Nanobody mutations against a DUF6362 domain-containing protein

The target was a DUF6362 domain-containing protein from Paracoccaceae.

Target sequence: MNVWTPSLVEERLAEAAFVLKRLPEPRRQGYFSTWPAVLHSFGDKVGQEPKPMRVLPSPQAISRMEETLTWTACLEPVDGRIVWMKAHGERWKEICWSAGLHRSAAHQHWQFGLAVIALTLNKRRFNRNLSKQRVIELASGA

Starting nanobody sequence: QVQLQESGGGLVQAGGSLRLSCAASGSIADFNFTGWYRQAPGKQREFVAISSDVRTNYAGSVKGRFTISRDNAKNTVYLQMNSLEPEDTAVYYCNVYWNGEQYWGQGTQVTVSA

Co-folded model of the target and the binder:
Amino acid sequence: MNVWTPSLVEERLAEAAFVLKRLPEPRRQGYFSTWPAVLHSFGDKVGQEPKPMRVLPSPQAISRMEETLTWTACLEPVDGRIVWMKAHGERWKEICWSAGLHRSAAHQHWQFGLAVIALTLNKRRFNRNLSKQRVIELASGA
Amino acid sequence: QVQLQESGGGLVQAGGSLRLSCAASGSIADFNFTGWYRQAPGKQREFVAISSDVRTNYAGSVKGRFTISRDNAKNTVYLQMNSLEPEDTAVYYCNVYWNGEQYWGQGTQVTVSA
């Protein structure tokens, strides 16, 4: 039985985030790529040395990550951002600031985002007029 | 921050072709993934195509008809859509995955008339 729950969705998103951080750099670096640390460290990662992982993700993990990347298409942009920030291990303070939401609201958006993904993967439609809490409950009962 | 701007949408007759463009403010050669999604009226936004350095995937409904590509010199991602059907009518969105975040454009309307 292939029943997706918000918890299973969360697990796959966390796995995908982990794989994404460990992907090798583009093969044609230096010629066509500007992926050097300049762009990343110029942003908001100043002073942080990367903690390199020498273990490359398996082909199966890469394939699962590629599928998982498509799951947030069904979400409103704010919900997708929250879901991915949480999957990447961002702190709630950073998530709230990025989303412009109070912590309780951001947490509910996160739970709602997971629920919508789960319902979509189970091919279940739901009444769009339902509250976020009702949708969260519905996905957990599946 | 990455900003994306789609263009190239419009009205086309069934069987026709259209090429969408997505201009990016960052260097697209640095993006982990670039992609296209679409949202038909009254439906959820759905996956169309995704591409990285090493491979490309398509939704089953568009495989063989649509082609994602990029031009790093122009910092632009493309979606070539051939053999268009009325069911392809939607707002098409460009998507980029970079530095742990997804970025979306505002969308461009594609309308396929019977």
């Amino acid at each position: 039985m292939n029943v997706w729950t918000p918890s299973l969705v969360e697990e796959r998103l966390a796995e995908a985030a982990f794989v994404l951080k460990r992907l090798p750099e583009p093969r044609r670096q230096g010629y066509f790529s500007t992926w050097p640390a300049v762009l990343h460290s110029f942003g908001d990662k100043v002073g942080q040395e990367p903690k390199p992982m020498r273990v490359l993700p398996s082909p199966q993990a890469i394939s699962r990550m590629e599928e998982t990347l498509t799951w947030t298409a069904c979400l409103e942009p704010v919900d997708g951002r929250i879901v991915w920030m949480k999957a990447h291990g961002e702190r709630w303070k950073e998530i709230c600031w990025s989303a412009g939401l109070h912590r309780s609201a951001a947490h509910q958006h996160w739970q709602f985002g997971l629920a919508v993904i789960a319902l979509t993967l189970n091919k279940r439609r739901f009444n769009r007029n339902l509250s976020k809490q009702r949708v969260i409950e519905l996905a957990s009962g599946a | 921050q990455v900003q994306l701007q789609e263009s190239g949408g419009g009205l086309v007759q069934a069987g026709g072709s259209l090429r969408l463009s997505c201009a990016a403010s960052g260097s697209i050669a640095d993006f982990n993934f670039t992609g296209w999604y679409r949202q038909a009226p009254g439906k959820q936004r759905e996956f169309v195509a995704i591409s990285s350095d090493v491979r490309t995937n398509y939704a089953g409904s568009v495989k063989g008809r649509f082609t994602i590509s990029r031009d790093n010199a122009k910092n632009t991602v493309y979606l070539q859509m051939n053999s268009l059907e009325p069911e392809d009518t939607a707002v098409y969105y460009c998507n980029v995955y970079w530095n742990g975040e997804q970025y979306w454009g505002q969308g461009t309307q594609v309308t396929v008339s019977a």

All structures and outcomes described here were predicted by a structural model, and none was verified by experiment.

The first candidate carried Arg55→His in the nanobody's CDR2 (residues are numbered sequentially along each chain). It came out behind the starting design in the prediction. Arg55 had rested against target Glu66, formed a salt bridge with it and hydrogen-bonded to target Ser63. With histidine, the nanobody could not be placed reliably on the target. Histidine is shorter and mostly uncharged, so it probably could not replace the pairing with the glutamate. The starting design remained the template, meaning the best design so far and the base for the next mutation.

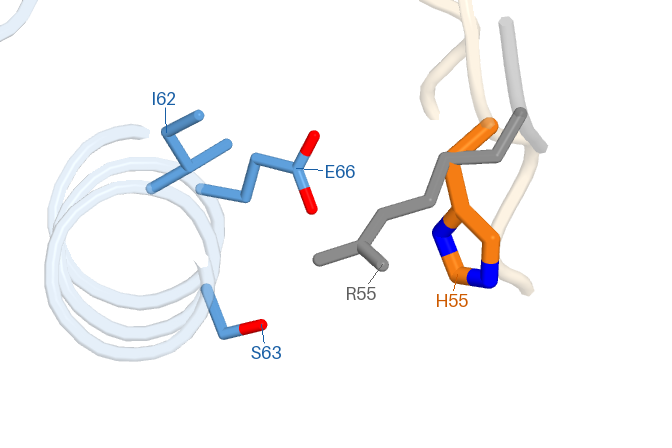
Arg55→His overlaid on the template's pose, with the old side chain in gray, the new one in orange and target Ile62, Ser63 and Glu66 in blue. Each close-up shows one of several predicted models, with close polar atoms joined by dashes; the text follows the consensus of the predictions, so the two can differ.

Asn57→Arg, also in CDR2, was expected to enhance affinity. The asparagine had only grazed target Glu66, whereas the arginine lay against it and formed a salt bridge. Hydrogen bonds were lost elsewhere, from binder Arg55 to target Ser63 and from binder Gln102 to target Trp84. A second long, positive side chain beside this acidic stretch of helix apparently outweighed those losses. This candidate became the template.

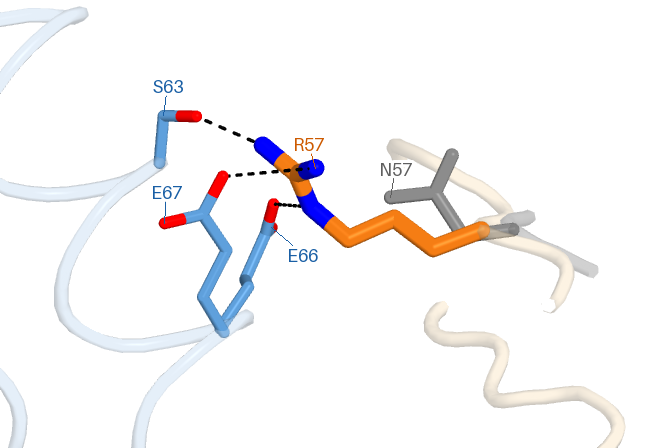
Asn57→Arg beside target Ser63, Glu66 and Glu67.

Ile50→Tyr in CDR2 came out far behind in the prediction and was dropped. Ile50 had made a hydrophobic contact with target Leu69, and the tyrosine candidate had no dependable binding pose. The large, rigid ring may not have fitted against the target helix, although there were no new contacts from which to confirm this.

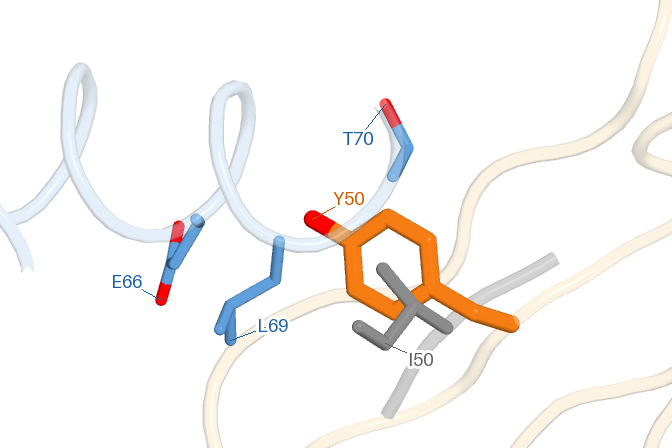
Ile50→Tyr with target Glu66, Leu69 and Thr70.

In CDR1, Phe33→Leu was expected to reduce affinity sharply. The phenylalanine ring had sat against target Leu20, Met65, Glu66 and Leu69, a largely hydrophobic patch. With leucine, the model gave no convincing arrangement of the complex. Leucine is also hydrophobic, which suggested that the patch needed the size or flat face of an aromatic ring as well. The template kept Phe33.

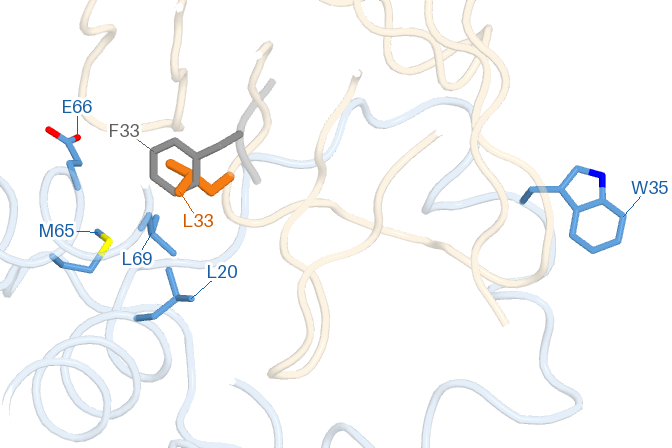
Phe33→Leu among target Leu20, Met65, Glu66 and Leu69.

With Asn32→His in CDR1, the next candidate came out ahead in the prediction. Asn32 had made no consistent contact with the target, while the histidine settled against target Leu23. Its ring plausibly extended the contact surface next to binder Phe33. His32 was carried forward together with Arg57.

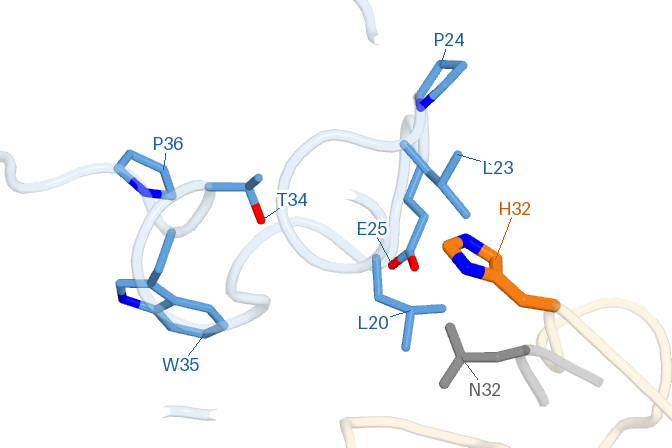
Asn32→His near target Leu23, Pro24 and Glu25.

His32→Phe, at the same position, fell far behind the new template in the prediction. The phenylalanine lay against target Glu25 and Pro26 instead of Leu23, and binder Asp30 lost a salt bridge with target Arg28. These changes suggested that CDR1 sat differently against the target loop, but they did not clearly account for so large a setback. His32 stayed.

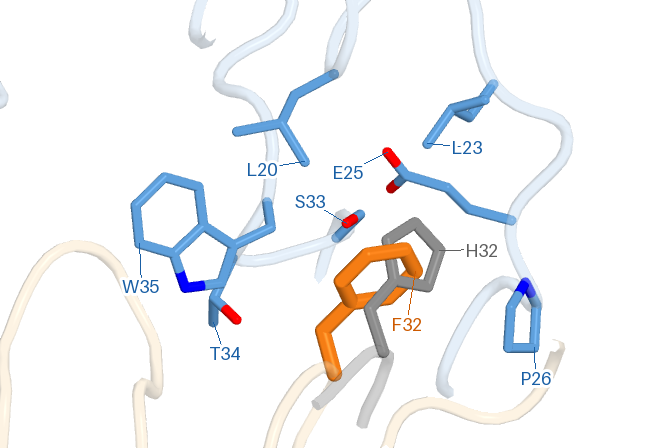
His32→Phe with target Leu23, Glu25 and Pro26.

Phe33→Tyr was expected to enhance affinity. The tyrosine kept the ring's contacts with target Leu20, Met65, Glu66 and Leu69, gave up one with Leu23, and added a hydrogen bond to Glu66. It probably suited this site because its ring could cover the hydrophobic patch while its hydroxyl reached the acidic edge.

Other contacts shifted with this mutation. Binder Gln44 came to rest against target Arg128, and binder Arg55 against target Ile62. Binder Ile50 moved from target Leu69 to Glu66, and binder Asp30 lost its salt bridge with target Arg28. The new hydrogen bond may therefore have been only part of the gain. This candidate became the template, now carrying His32, Tyr33 and Arg57.

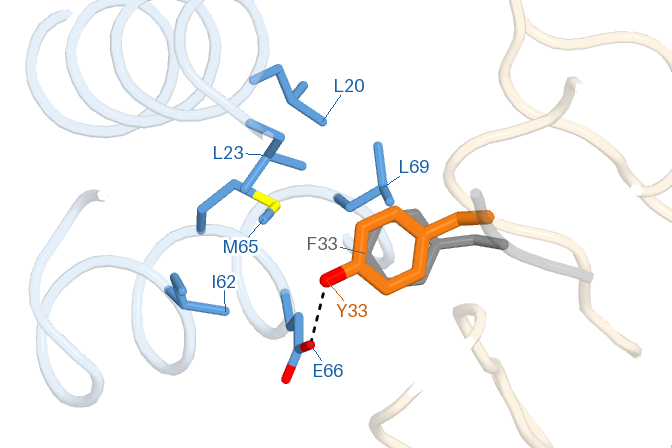
Phe33→Tyr among target Leu20, Leu23, Met65, Glu66 and Leu69.

The prediction put Arg55→Lys behind the template. Lysine preserved the salt bridge with target Glu66 but lost the arginine's close fit against target Ile62 and Glu66, and binder Ile50 slid from target Glu66 back to Leu69. Taken with the histidine result, this suggested that position 55 benefited from arginine's reach and broad guanidinium group as well as its charge. Arg55 was retained.

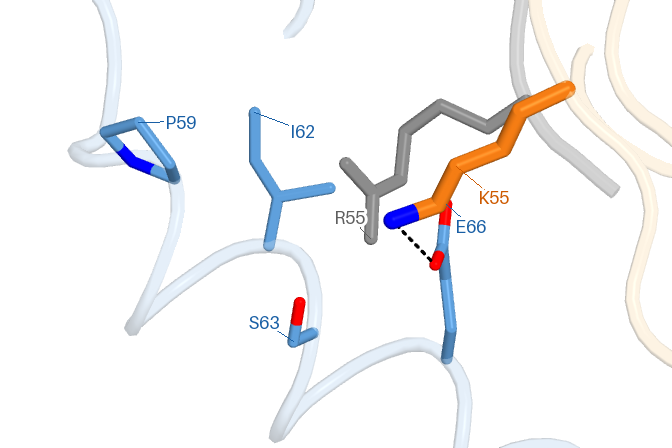
Arg55→Lys beside target Ile62, Ser63 and Glu66.

His32→Val came out about level in the prediction and was not adopted. In this template, His32 touched target Leu23 and Pro26 and hydrogen-bonded to the backbone of target Pro24. Valine kept only the Pro26 contact. The histidine's hydrogen bond and its contact with target Leu23 thus appeared dispensable, at least with Tyr33 in the binder.

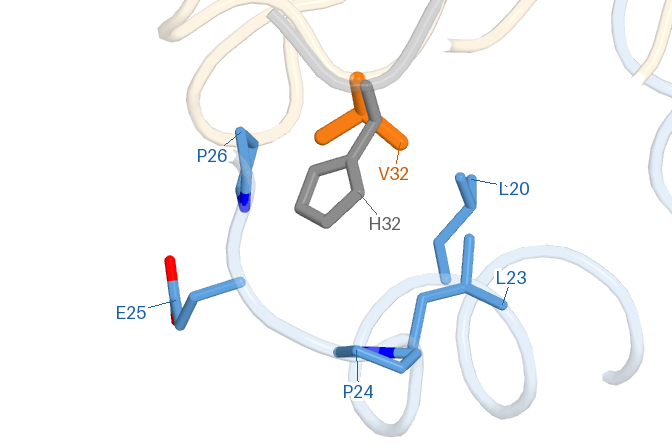
His32→Val near target Leu23, Pro24 and Pro26.

Ala29→Trp in CDR1 was expected to leave affinity essentially unchanged. The alanine had only brushed target Pro26 and Arg27, and the tryptophan leaned on target Arg28. Aromatic rings often pair well with arginine, but this contact brought no evident benefit, perhaps because it lay on a loop at the rim of the interface. The template kept Ala29.

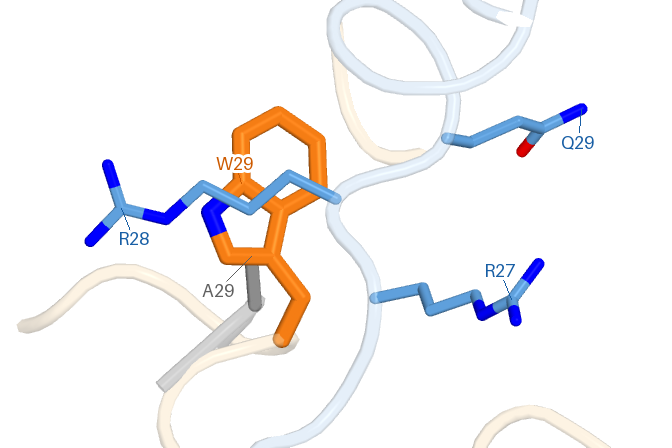
Ala29→Trp alongside target Arg27, Arg28 and Gln29.

The candidate with Ile50→Leu roughly matched the template in the prediction, so Ile50 stayed. Both side chains lay against target Glu66, although binder Arg57 no longer fitted closely against that residue in the leucine candidate. Set beside the earlier tyrosine result, this suggested that the position tolerated a change in branching much better than a bulky ring.

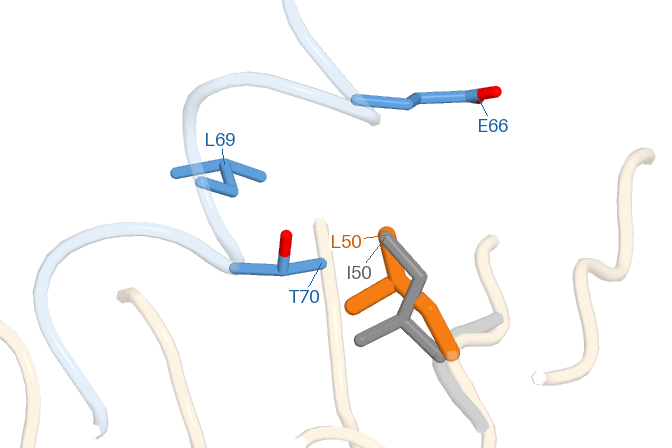
Ile50→Leu with target Glu66, Leu69 and Thr70.

Tyr97→Arg in CDR3 was expected to reduce affinity greatly. Tyr97 had nestled against target Leu20, Leu69 and Trp84 and hydrogen-bonded to target His88. The arginine candidate could not be positioned with any confidence. A flexible, charged side chain was probably a poor replacement for a ring in these hydrophobic surroundings, which shared target Leu20 and Leu69 with the patch under binder Tyr33. The template was unchanged.

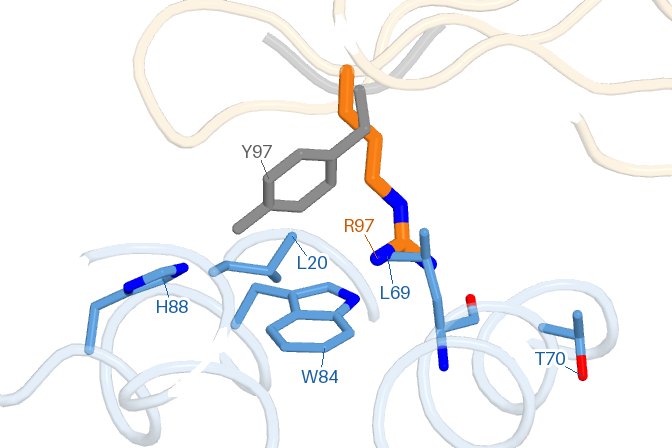
Tyr97→Arg overlaid on the template's pose, with target Leu20, Leu69, Trp84 and His88.

His32→Trp came out neither ahead nor behind in the prediction, and His32 was kept. Like valine, tryptophan touched target Pro26 while giving up the contact with target Leu23 and the hydrogen bond to the Pro24 backbone. Since this larger ring was tolerated, bulk alone could not readily explain the phenylalanine result. Phenylalanine had been tried before Tyr33 entered the template, so context may have mattered, but the contacts left the question open.

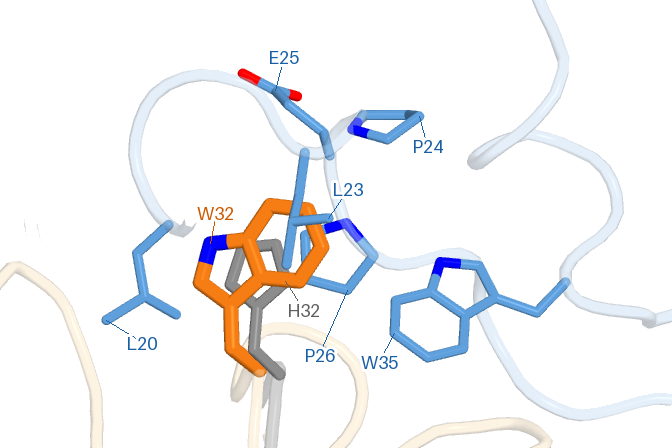
His32→Trp near target Leu23, Pro24 and Pro26.

Ala29→Leu made no appreciable difference to predicted affinity. The leucine reached target Arg28, where alanine had only skimmed Pro26 and Arg27, and binder Asp30 regained its salt bridge with target Arg28. As with tryptophan at position 29, more contact with this part of the target loop did not translate into an advantage. The mutation was not carried forward.

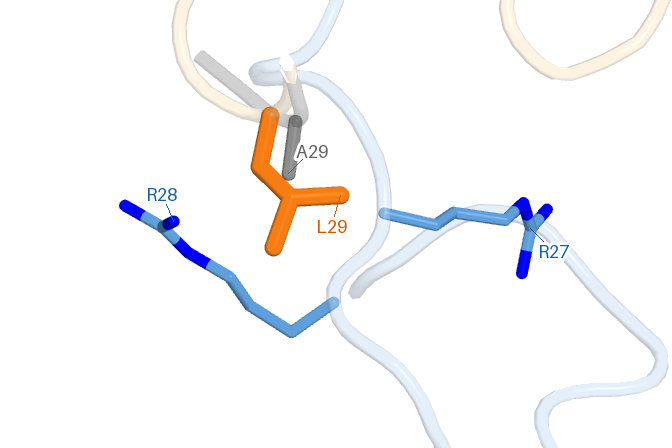
Ala29→Leu alongside target Arg27 and Arg28.

Glu101→Lys, a charge reversal in CDR3, finished about even with the template in the prediction. The glutamate had formed a salt bridge with target Arg81, whereas the lysine had no lasting contact with the target. The bridge seemed to contribute little, as is common for charge pairs exposed to water. Glu101 remained in place.

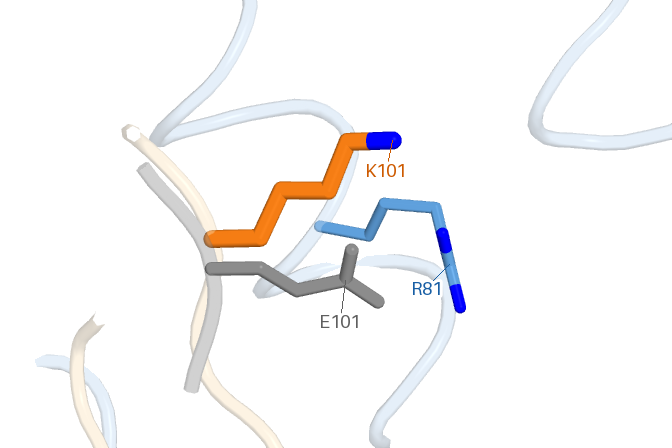
Glu101→Lys with target Arg81.

Asp30→Glu in CDR1 was expected to leave affinity about the same and was not adopted. The aspartate had formed a salt bridge with target Arg27, while the longer glutamate made only glancing contact with target Pro26 and Arg28. Losing the bridge at no clear cost suggested that charge pairing with this loop was a minor part of the interface.

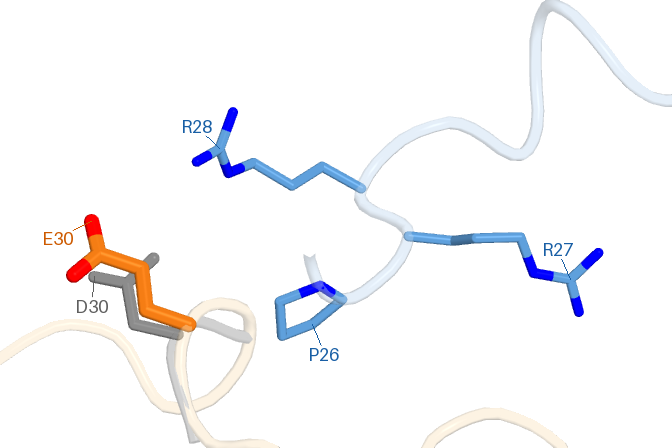
Asp30→Glu beside target Pro26, Arg27 and Arg28.

The best design overall was the template carrying Asn32→His + Phe33→Tyr + Asn57→Arg. It came out far ahead of the starting nanobody in the prediction, and its interface was modelled with confidence.

Final nanobody sequence: QVQLQESGGGLVQAGGSLRLSCAASGSIADFHYTGWYRQAPGKQREFVAISSDVRTRYAGSVKGRFTISRDNAKNTVYLQMNSLEPEDTAVYYCNVYWNGEQYWGQGTQVTVSA

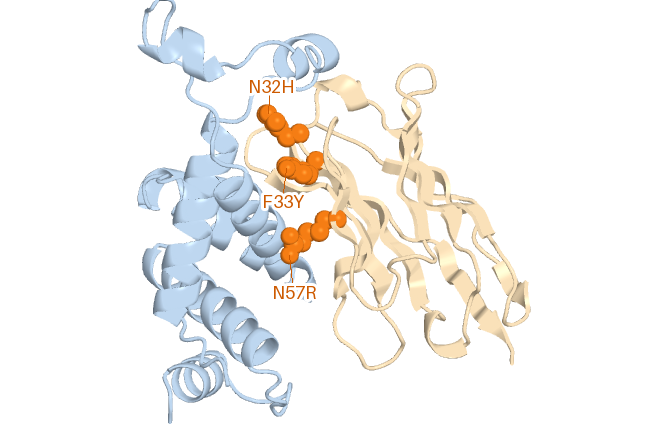
The whole final complex, with the target in pale blue, the nanobody in pale orange and the side chains of Asn32→His + Phe33→Tyr + Asn57→Arg as orange spheres.

Against this target, the predictions favored aromatic side chains at binder positions 33 and 97, covering the hydrophobic surface formed by target Leu20, Met65, Leu69 and Trp84. Tyrosine served at both, adding hydrogen bonds to target Glu66 and His88, respectively. They also favored arginines at binder positions 55 and 57, around target Glu66. In the final model, Arg55 held the salt bridge, while Arg57 lay against target Glu66 and Glu67 and hydrogen-bonded to the side chain and backbone of target Ser63. Binder position 50 suited a medium aliphatic residue, either isoleucine or leucine. At binder position 32, histidine improved on asparagine, and valine and tryptophan later did about as well as histidine.

Binder framework residues Tyr37, Gln44, Arg45, Phe47 and Trp104, with Gln102 of CDR3, covered the target from Leu69 to Cys74, but they were never mutated, so their preferences remained unknown. The predictions argued against leucine at binder position 33, arginine at 97, tyrosine at 50 and histidine or lysine at 55, and against phenylalanine at 32 in the one template where it was tried. They were largely indifferent to the mutations at binder positions 29, 30 and 101, even when contacts or salt bridges were gained or lost.